The surface that the nanobody covered ran across a helical stretch, several strands and the adjoining loops of a KaiC-like domain-containing protein from a Desulfurococcaceae archaeon. It mixed hydrophobic side chains with charged and polar ones.

Target sequence: MRVISDLRELMEVVYGRDVVLVVISRTGVPEARVLQKTLRRIEEKSRGLVTTVMFLSEELKNDTVTISLFFKGVEVVRQDGIFGNEKKDYEALKWTISSVLNSRGVETPF

Starting nanobody: QVQLVESGGGLVQVGGSLRLSCVVSGSSFEFYTVGWYRQAPGKRREMVADINILGQPNYAGSVKGRFTISRDNAKKTSYLQMNNVKPEDTGVYYCRLYGAGDYWGQGTQVTVSS

Predicted complex (target, then binder):
């Protein structure tokens, strides 16, 4: 899991890796803390297929998070909010990632 | 405070062109998807286009090929270039920031006349 606050650095990751899961949030949001654990598990269980990023700003004023999945540099999923439960959030994201990758001919190691 | 101010609306003839602008203040503009929505008289507000944090656009089918959305993060501004406008493009056009927040502008009127 990478923590990034600079857009140029985010672009380098998204365009440099095949599968990138990005969480956009204000620092210190409870949902973001739940997602940190979830992202680490996704990256581990995907055996490095999925790169995970926390894209954080102190200037954001809302506690809601956004999740974007990028495939080969293109945003293919955008989701606002989460369940707020580590197990539910992991299973939902795993299903979403697997669904998207399978539809594009990529097998997932989940 | 996050504020969105649309401008550039007005009267335009069928087949003409118009450029809308949305200037944003009070936020980290680059962390949001920017959307343009419109509402015609008697209809629901509908998405016209959006552009994500990486500058990748999406369009409603009814405007694809005629409208172009862009963003300038340095100016905290989004543009909607409307070309070859049709009577059905008449309505109030709203700018929206969404993602880690949800904010709307007050709208700018576009009227397409023959």
């Amino acid at each position: 899991m990478r923590v990034i606050s600079d857009l140029r650095e985010l672009m380098e990751v998204v365009y440099g890796r095949d599968v990138v899961l990005v969480v956009i949030s204000r620092t210190g949001v409870p949902e973001a803390r739940v997602l940190q654990k979830t992202l680490r598990r996704i990256e581990e269980k995907s055996r490095g297929l999925v790169t995970t990023v926390m894209f954080l700003s102190e200037e954001l004023k809302n506690d809601t998070v956004t999740i974007s999945l990028f495939f080969k540099g293109v945003e293919v999923v955008r989701q606002d909010g989460i369940f707020g439960n580590e197990k539910k959030d992991y299973e939902a994201l795993k299903w979403t990632i697997s669904s998207v990758l399978n539809s594009r001919g990529v097998e997932t190691p989940f | 405070q996050v504020q969105l101010v649309e401008s550039g609306g007005g009267l335009v003839q069928v087949g003409g062109s118009l450029r809308l602008s949305c200037v944003v203040s009070g936020s980290s503009f680059e962390f949001y998807t920017v959307g343009w929505y419109r509402q015609a008289p008697g209809k629901r507000r509908e998405m016209v286009a959006d552009i994500n944090i990486l500058g990748q656009p999406n369009y409603a089918g009814s405007v694809k090929g005629r409208f172009t959305i862009s963003r300038d993060n340095a100016k905290k501004t989004s543009y909607l270039q409307m070309n070859n406008v049709k009577p059905e493009d008449t309505g109030v056009y709203y700018c929206r920031l969404y993602g880690a927040g949800d904010y709307w502008g007050q709208g700018t009127q576009v009227t397409v006349s023959s």

All structures and binding outcomes here came from computation, and none was measured. Residues were numbered sequentially along each chain, without an antibody numbering scheme.

At the start, the binder's CDR1 lay against the target's F55 to L60. CDR2 reached the target's V14, Y15 and F70, with binder D50 forming a salt bridge to target R78, while the CDR3 backbone hydrogen-bonded to target T66. Each mutant was made from, and compared with, the best design so far, called the template.

## Mutant 1: Y32->V/Q56->Y

In CDR1, Y32 rested on the target's L60. In CDR2, Q56 hydrogen-bonded to the target's Y15 and to the backbone of its G73 and E75. Replacing both was predicted to be severely damaging, and the template stayed.

No reliable binding pose emerged. Valine is much shorter than tyrosine, and tyrosine cannot reproduce the bonding geometry of a glutamine amide, so either edit could have been responsible.

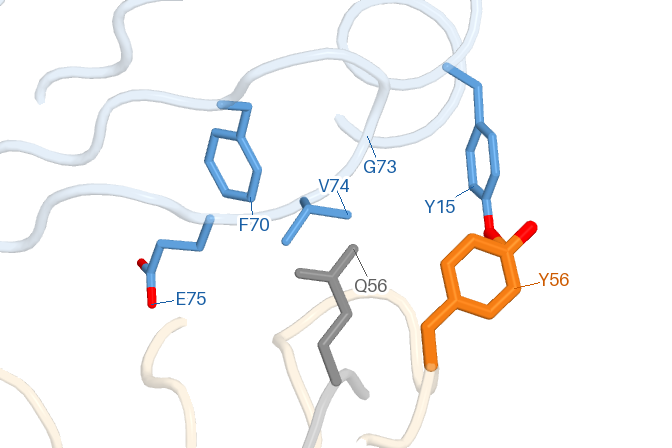
Q56->Y is shown near target Y15, G73 and E75, with the old side chain gray, the new one orange and target residues blue. In every panel, a dashed line is a polar contact in that particular model; the text follows the consensus of the predictions, so the two can differ.

## Mutant 2: S28->D/T33->D/Q56->G

The binder's S28 hydrogen-bonded to target S57 and E59, T33 only grazed target R78, and Q56 had the same partners as before. The combination was predicted to be highly damaging and was dropped.

Again the binder could not be placed with confidence. Aspartate at 28 may have been repelled by the target's E59, and glycine at 56 left no side chain for bonding, but their effects could not be separated.

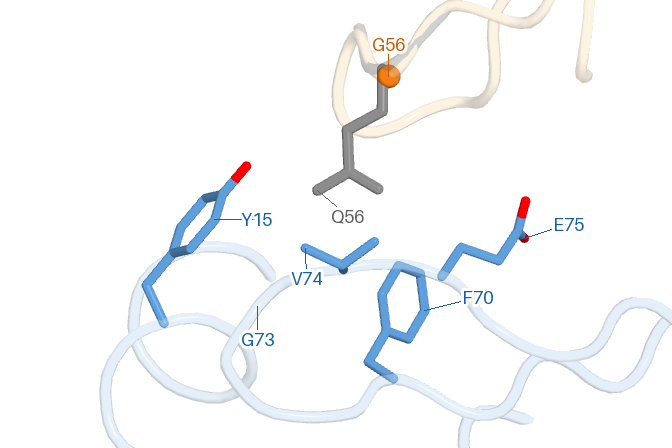
Q56->G is overlaid on the template's pose beside target Y15, G73 and E75.

## Mutant 3: G99->M

G99, in CDR3, held the target's T66 through a backbone hydrogen bond. A methionine here was predicted to be damaging, so the starting design remained the template.

There was no dependable pose from which to read a cause. Glycine permits backbone shapes that other residues resist, and perhaps the loop, in this sequence context, could not accommodate the change.

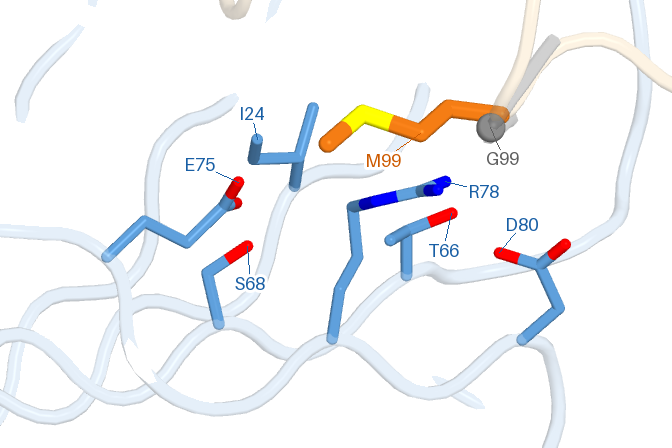
G99->M is shown with target T66, R78 and D80.

## Mutant 4: I53->L

The binder's I53, in CDR2, packed against target I24 and F55. The switch to leucine was predicted to be advantageous, and this mutant became the template.

L53 kept target I24 and exchanged F55 for L7. Nearby, binder L54 reached target M11, and binder Y32 bonded to the backbone of target K61, although the hydrogen bonds from binder S28 to target S57 and binder A100 to target T66 disappeared. Leucine branches farther from the backbone than isoleucine, which probably suited the shape of this hydrophobic patch.

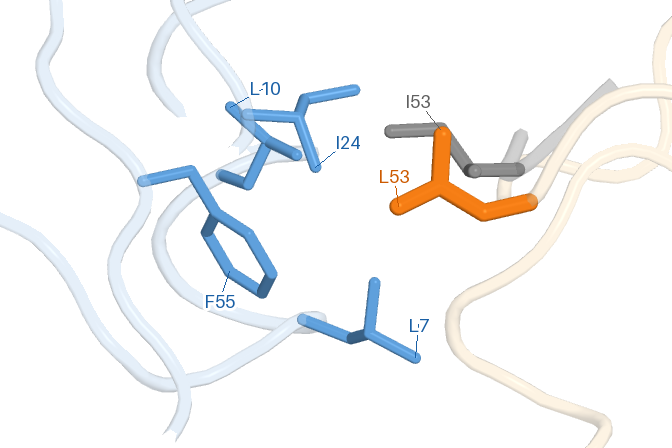
I53->L is shown among target L7, L10, I24 and F55.

## Mutant 5: F31->H/Q56->V/G99->H

In the new template, F31 of CDR1 lay against target L7, F55, E59 and L60. Binder Q56 retained its hydrogen bonds, and the backbone of G99 now bonded to target N62. Predicted to be strongly damaging, these edits were not kept.

The complex had no convincing pose. Histidine would put a polar ring in a largely hydrophobic site, and valine would remove the amide at 56, though no single edit could be blamed.

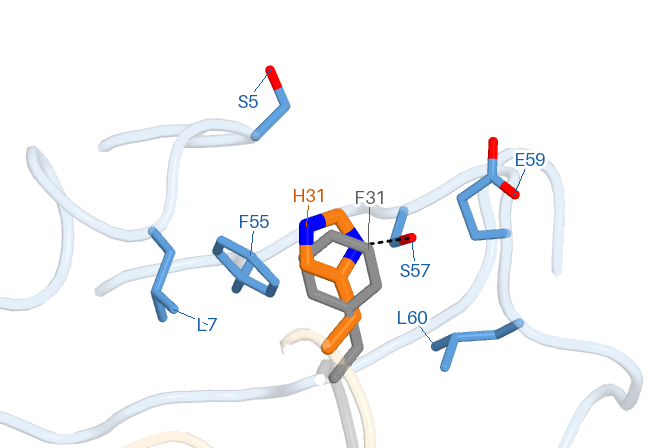
F31->H is shown beside target L7, F55, E59 and L60.

## Mutant 6: G26->L/Y32->M

In CDR1, G26 brushed the target's K61, while Y32 packed on target L60 and bonded to the K61 backbone. This pair was predicted to be damaging, leaving the template unchanged.

L26 still scarcely touched the target. M32 kept the L60 contact but lost the hydrogen bond, and binder S28 lost its bond to target E59. Some new contacts formed, but they apparently did not compensate.

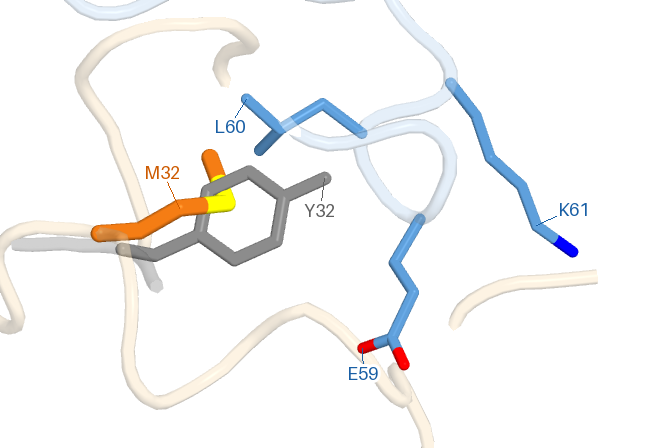
Y32->M is shown next to target E59, L60 and K61.

## Mutant 7: S27->K/T33->Y/G99->M

The binder's S27 had no consistent contact, T33 sat at the edge of target R78, and the G99 backbone bonded to target N62. Together the edits were predicted to be strongly advantageous, and all were carried into the next template.

K27 lay against target E59, a suitable partner for a positive charge. Y33 packed on target E75 and R78 and hydrogen-bonded to S68 and E75. M99 packed on target T66 and R78, with a backbone bond to T66. The longer side chains seemed to fill space over the target's strands.

Methionine at 99 had been unfavorable alone in mutant 3. Its value therefore probably depended on context, such as Y33 sharing the target's R78 or the earlier I53->L edit.

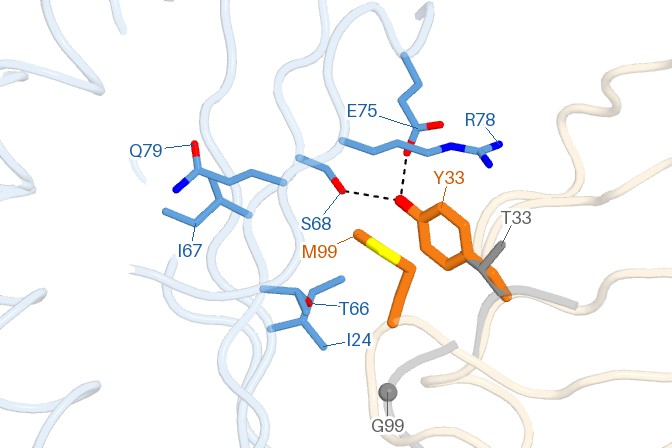
G99->M and T33->Y are shown with target T66, S68, E75 and R78.

## Mutant 8: Y33->I

This edit replaced the binder tyrosine that touched target S68, E75 and R78. On its own it was predicted to be very damaging, so Y33 stayed.

I33 packed only on R78. Binder N52 picked up a hydrogen bond to target E75, evidently without making up the loss. This single edit showed that position 33 mattered, most likely because tyrosine offered both a broad ring and a far-reaching hydroxyl.

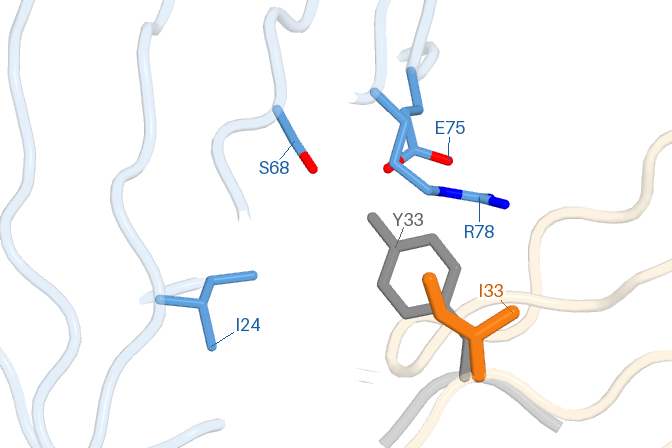
Y33->I is shown facing target S68, E75 and R78.

## Mutant 9: F31->V/A100->I

The binder's F31 now covered target F55, L56, S57 and L60. A100, in CDR3, touched target L60 and made a backbone bond to N62. The prediction was for severe damage, and the template was retained.

No trustworthy pose was found. Valine probably could not span the surface that phenylalanine had covered, although isoleucine at 100 may also have crowded its site.

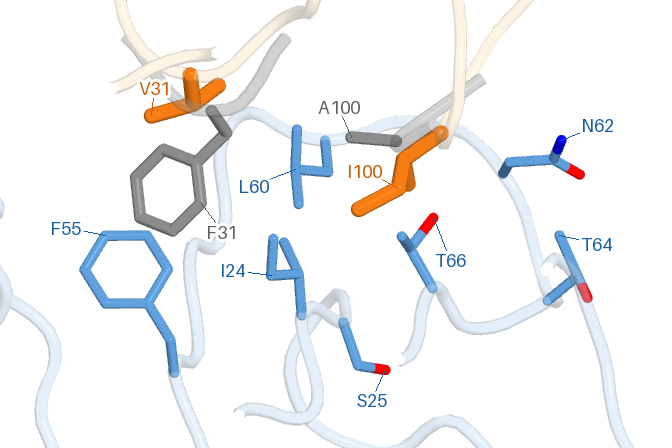
A100->I and F31->V are shown near target I24, F55, L60 and N62.

## Mutant 10: Y33->T/M99->R

Binder Y33 engaged target S68, E75 and R78, while M99 lay on target T66 and R78. Changing both was predicted to be heavily damaging, and neither edit was adopted.

T33 hardly reached R78. R99 packed on target I24, L60 and T66 and hydrogen-bonded to I24, N62, T64 and T66, but no longer touched R78, whose charge may have repelled it. These new contacts did not rescue a design lacking Y33, in keeping with mutant 8.

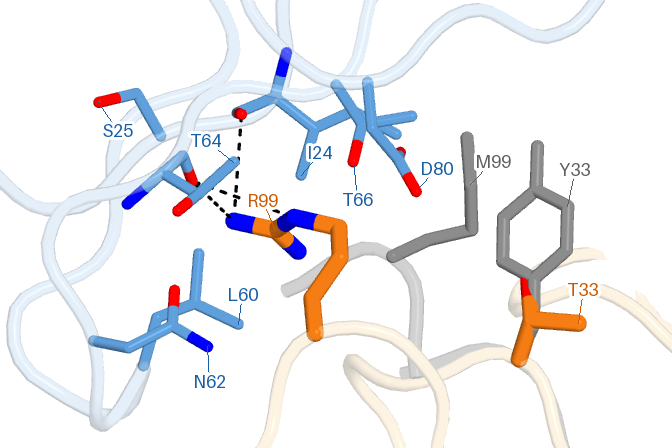
M99->R and Y33->T are shown with target I24, L60, N62, T64 and T66.

## Mutant 11: F31->S/Y98->F/A100->I

Binder F31 covered the target's F55 to S57 and L60, Y98 in CDR3 skimmed target R78, and A100 contacted target L60 and N62. This mutant was predicted to be strongly damaging and was set aside.

The binder shifted on the target. S31 merely grazed target L7, F98 remained marginal to R78, and I100 lay on target F55 with a backbone bond to S57. Losing the ring at 31 may have let CDR3 slide toward the vacated patch, but I100 could also have driven the move.

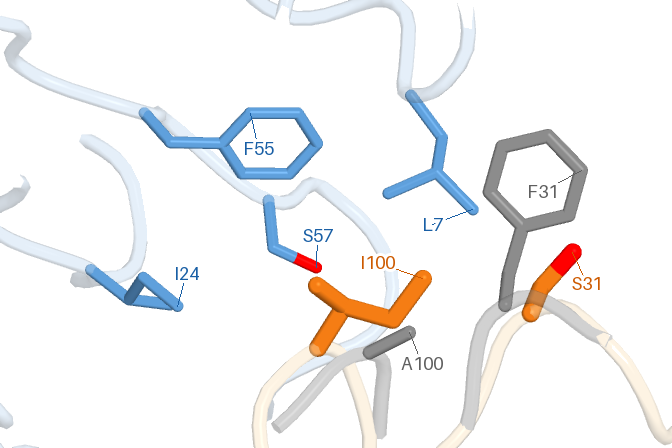
A100->I and F31->S are shown near target L7, I24, F55 and S57, with the old binder overlaid on the new pose.

## Mutant 12: G26->D/A100->V

The binder's G26 had no lasting contact in this template, and A100 still met target L60 and N62. The pair was predicted to be advantageous, and both edits entered the template.

V100 packed on target I24 as well as L60, giving up the backbone bond to N62, while D26 only brushed target E59 and K61. Elsewhere, binder S28 bonded to the target's L60 backbone, binder E30 touched target L7, and binder Y98 bonded to target R78. A snugger hydrophobic fit at 100 was a plausible explanation, though neither edit was tested alone.

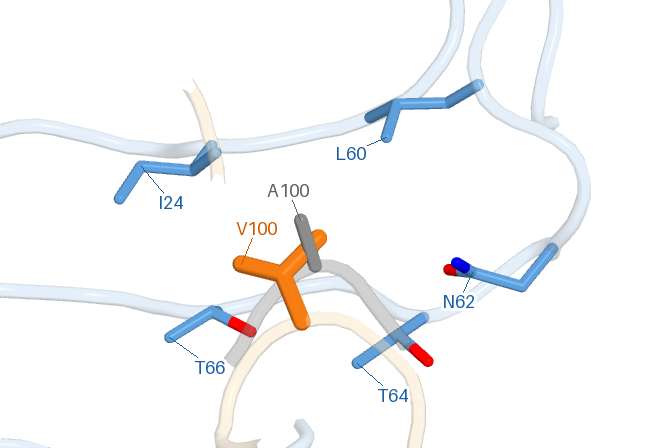
A100->V is shown beside target I24, L60 and N62.

## Mutant 13: S28->R/Y103->E

Binder S28 hydrogen-bonded to target S57 and the L60 backbone, and also packed on L60. Y103, in CDR3, bonded to target N62. Introducing these charges was predicted to be severely damaging, so the template stood.

The pose became uncertain. Arginine may have been too bulky for the serine's niche, and glutamate may have failed to reach the target's N62.

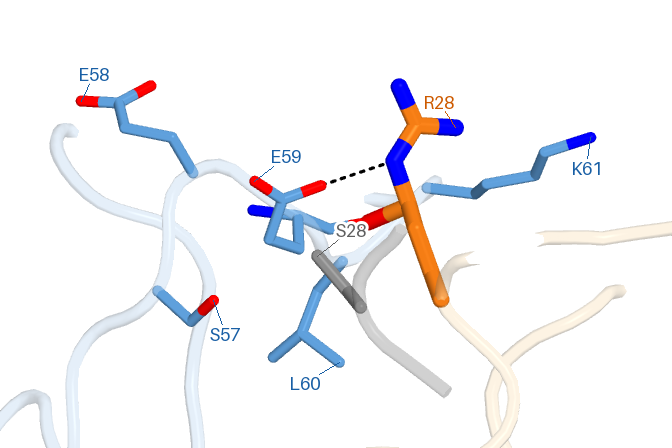
S28->R is shown against target S57, E59, L60 and K61.

## Mutant 14: L53->F/M99->W/V100->A

Binder L53 by now rested on target I24 and F55, M99 stretched across target T66, R78, Q79 and D80, and V100 touched target I24 and L60. These edits were predicted to be highly damaging, and none was kept.

No credible pose remained. Rigid rings may have fitted poorly where aliphatic chains had been, while alanine would have surrendered some of valine's packing.

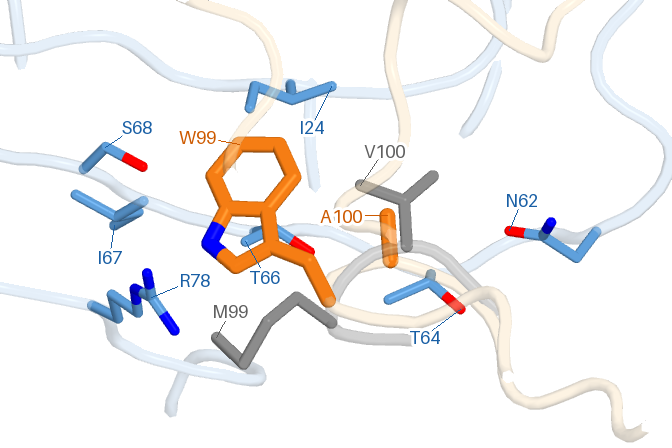
M99->W and V100->A are overlaid on the template's pose near target I24, T66 and R78.

## Mutant 15: Q56->V

The binder's Q56 still hydrogen-bonded to target Y15 and the backbone of G73 and E75. Valine alone was predicted to be very damaging, and glutamine stayed.

The binder no longer had a well-defined pose. A glutamine amide can both donate and accept hydrogen bonds, whereas a valine side chain can do neither. Losing this anchor may also have contributed to the outcomes of mutants 1, 2 and 5.

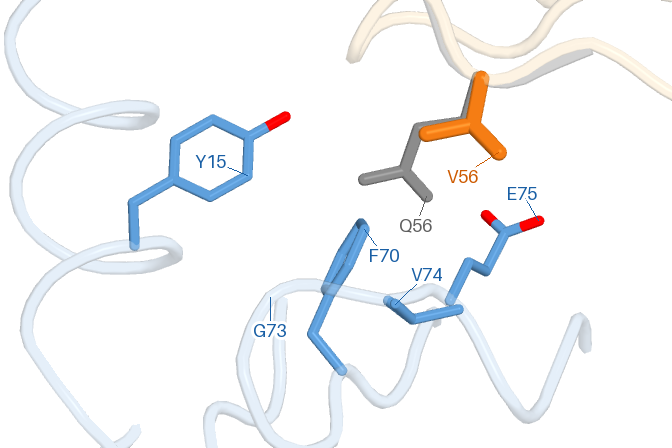
Q56->V is overlaid on the template's pose beside target Y15, G73 and E75.

## Mutant 16: N52->V/V100->N/Y103->N

In CDR2, N52 packed on target E75. Binder V100 lay on target I24 and L60, and Y103 bonded to target N62. Severe damage was predicted, and the template did not change.

The binder's placement was unresolved. The edits put a hydrophobic group beside an acid, put a polar one against hydrophobic residues and shortened a hydrogen-bonding side chain, any of which could have hurt.

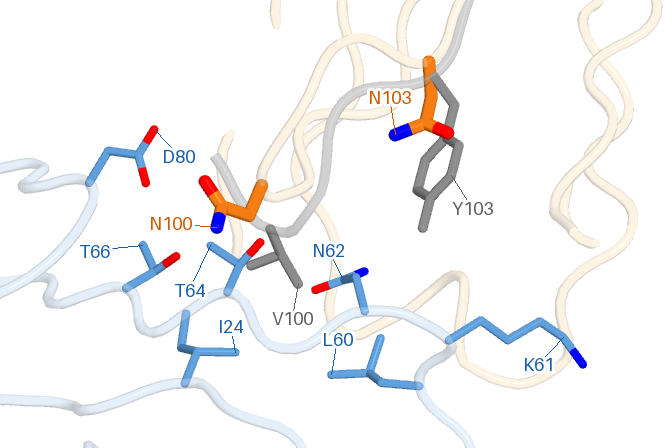
V100->N and Y103->N are overlaid on the template's pose near target I24, L60 and N62.

## What the target favored

The best design was mutant 12, which carried G26->D/S27->K/T33->Y/I53->L/G99->M/A100->V. It was predicted to bind far better than the starting nanobody, with a confidently modelled interface.

Final nanobody: QVQLVESGGGLVQVGGSLRLSCVVSDKSFEFYYVGWYRQAPGKRREMVADINLLGQPNYAGSVKGRFTISRDNAKKTSYLQMNNVKPEDTGVYYCRLYMVGDYWGQGTQVTVSS

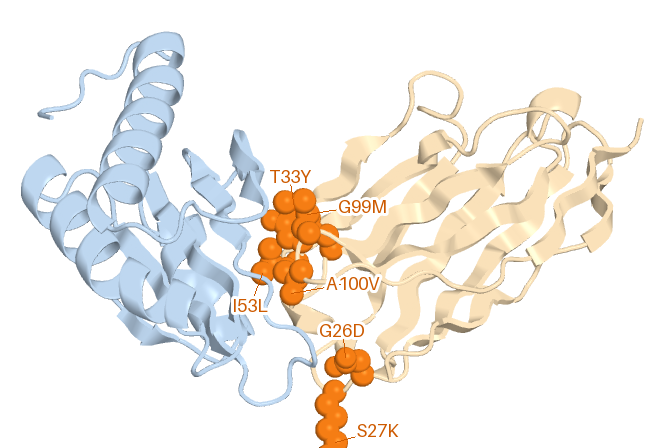
The final complex is shown with the target pale blue, the binder pale orange and the side chains that differ from the start as orange spheres.

The predictions favored polar anchors around a hydrophobic center. Single edits gave the clearest support for glutamine at binder position 56, bonding to target Y15 and nearby backbone; tyrosine at 33, spanning target S68, E75 and R78; and leucine at 53, against the patch around target I24.

Combined edits suggested keeping phenylalanine at binder position 31 and valine at 100, over the target's I24, F55 and L60. They also pointed to a small hydrogen-bonding residue at 28, and to methionine at 99 when Y33 and L53 were present. Binder L54 on the target's helix and the salt bridge from binder D50 to target R78 persisted but were never tested.

The predictions argued against removing the amide at binder position 56 or the tyrosine at 33. Less directly, they discouraged small or polar residues at 31, charges at 28, a polar side chain at 100, and large rings at 53 and 99.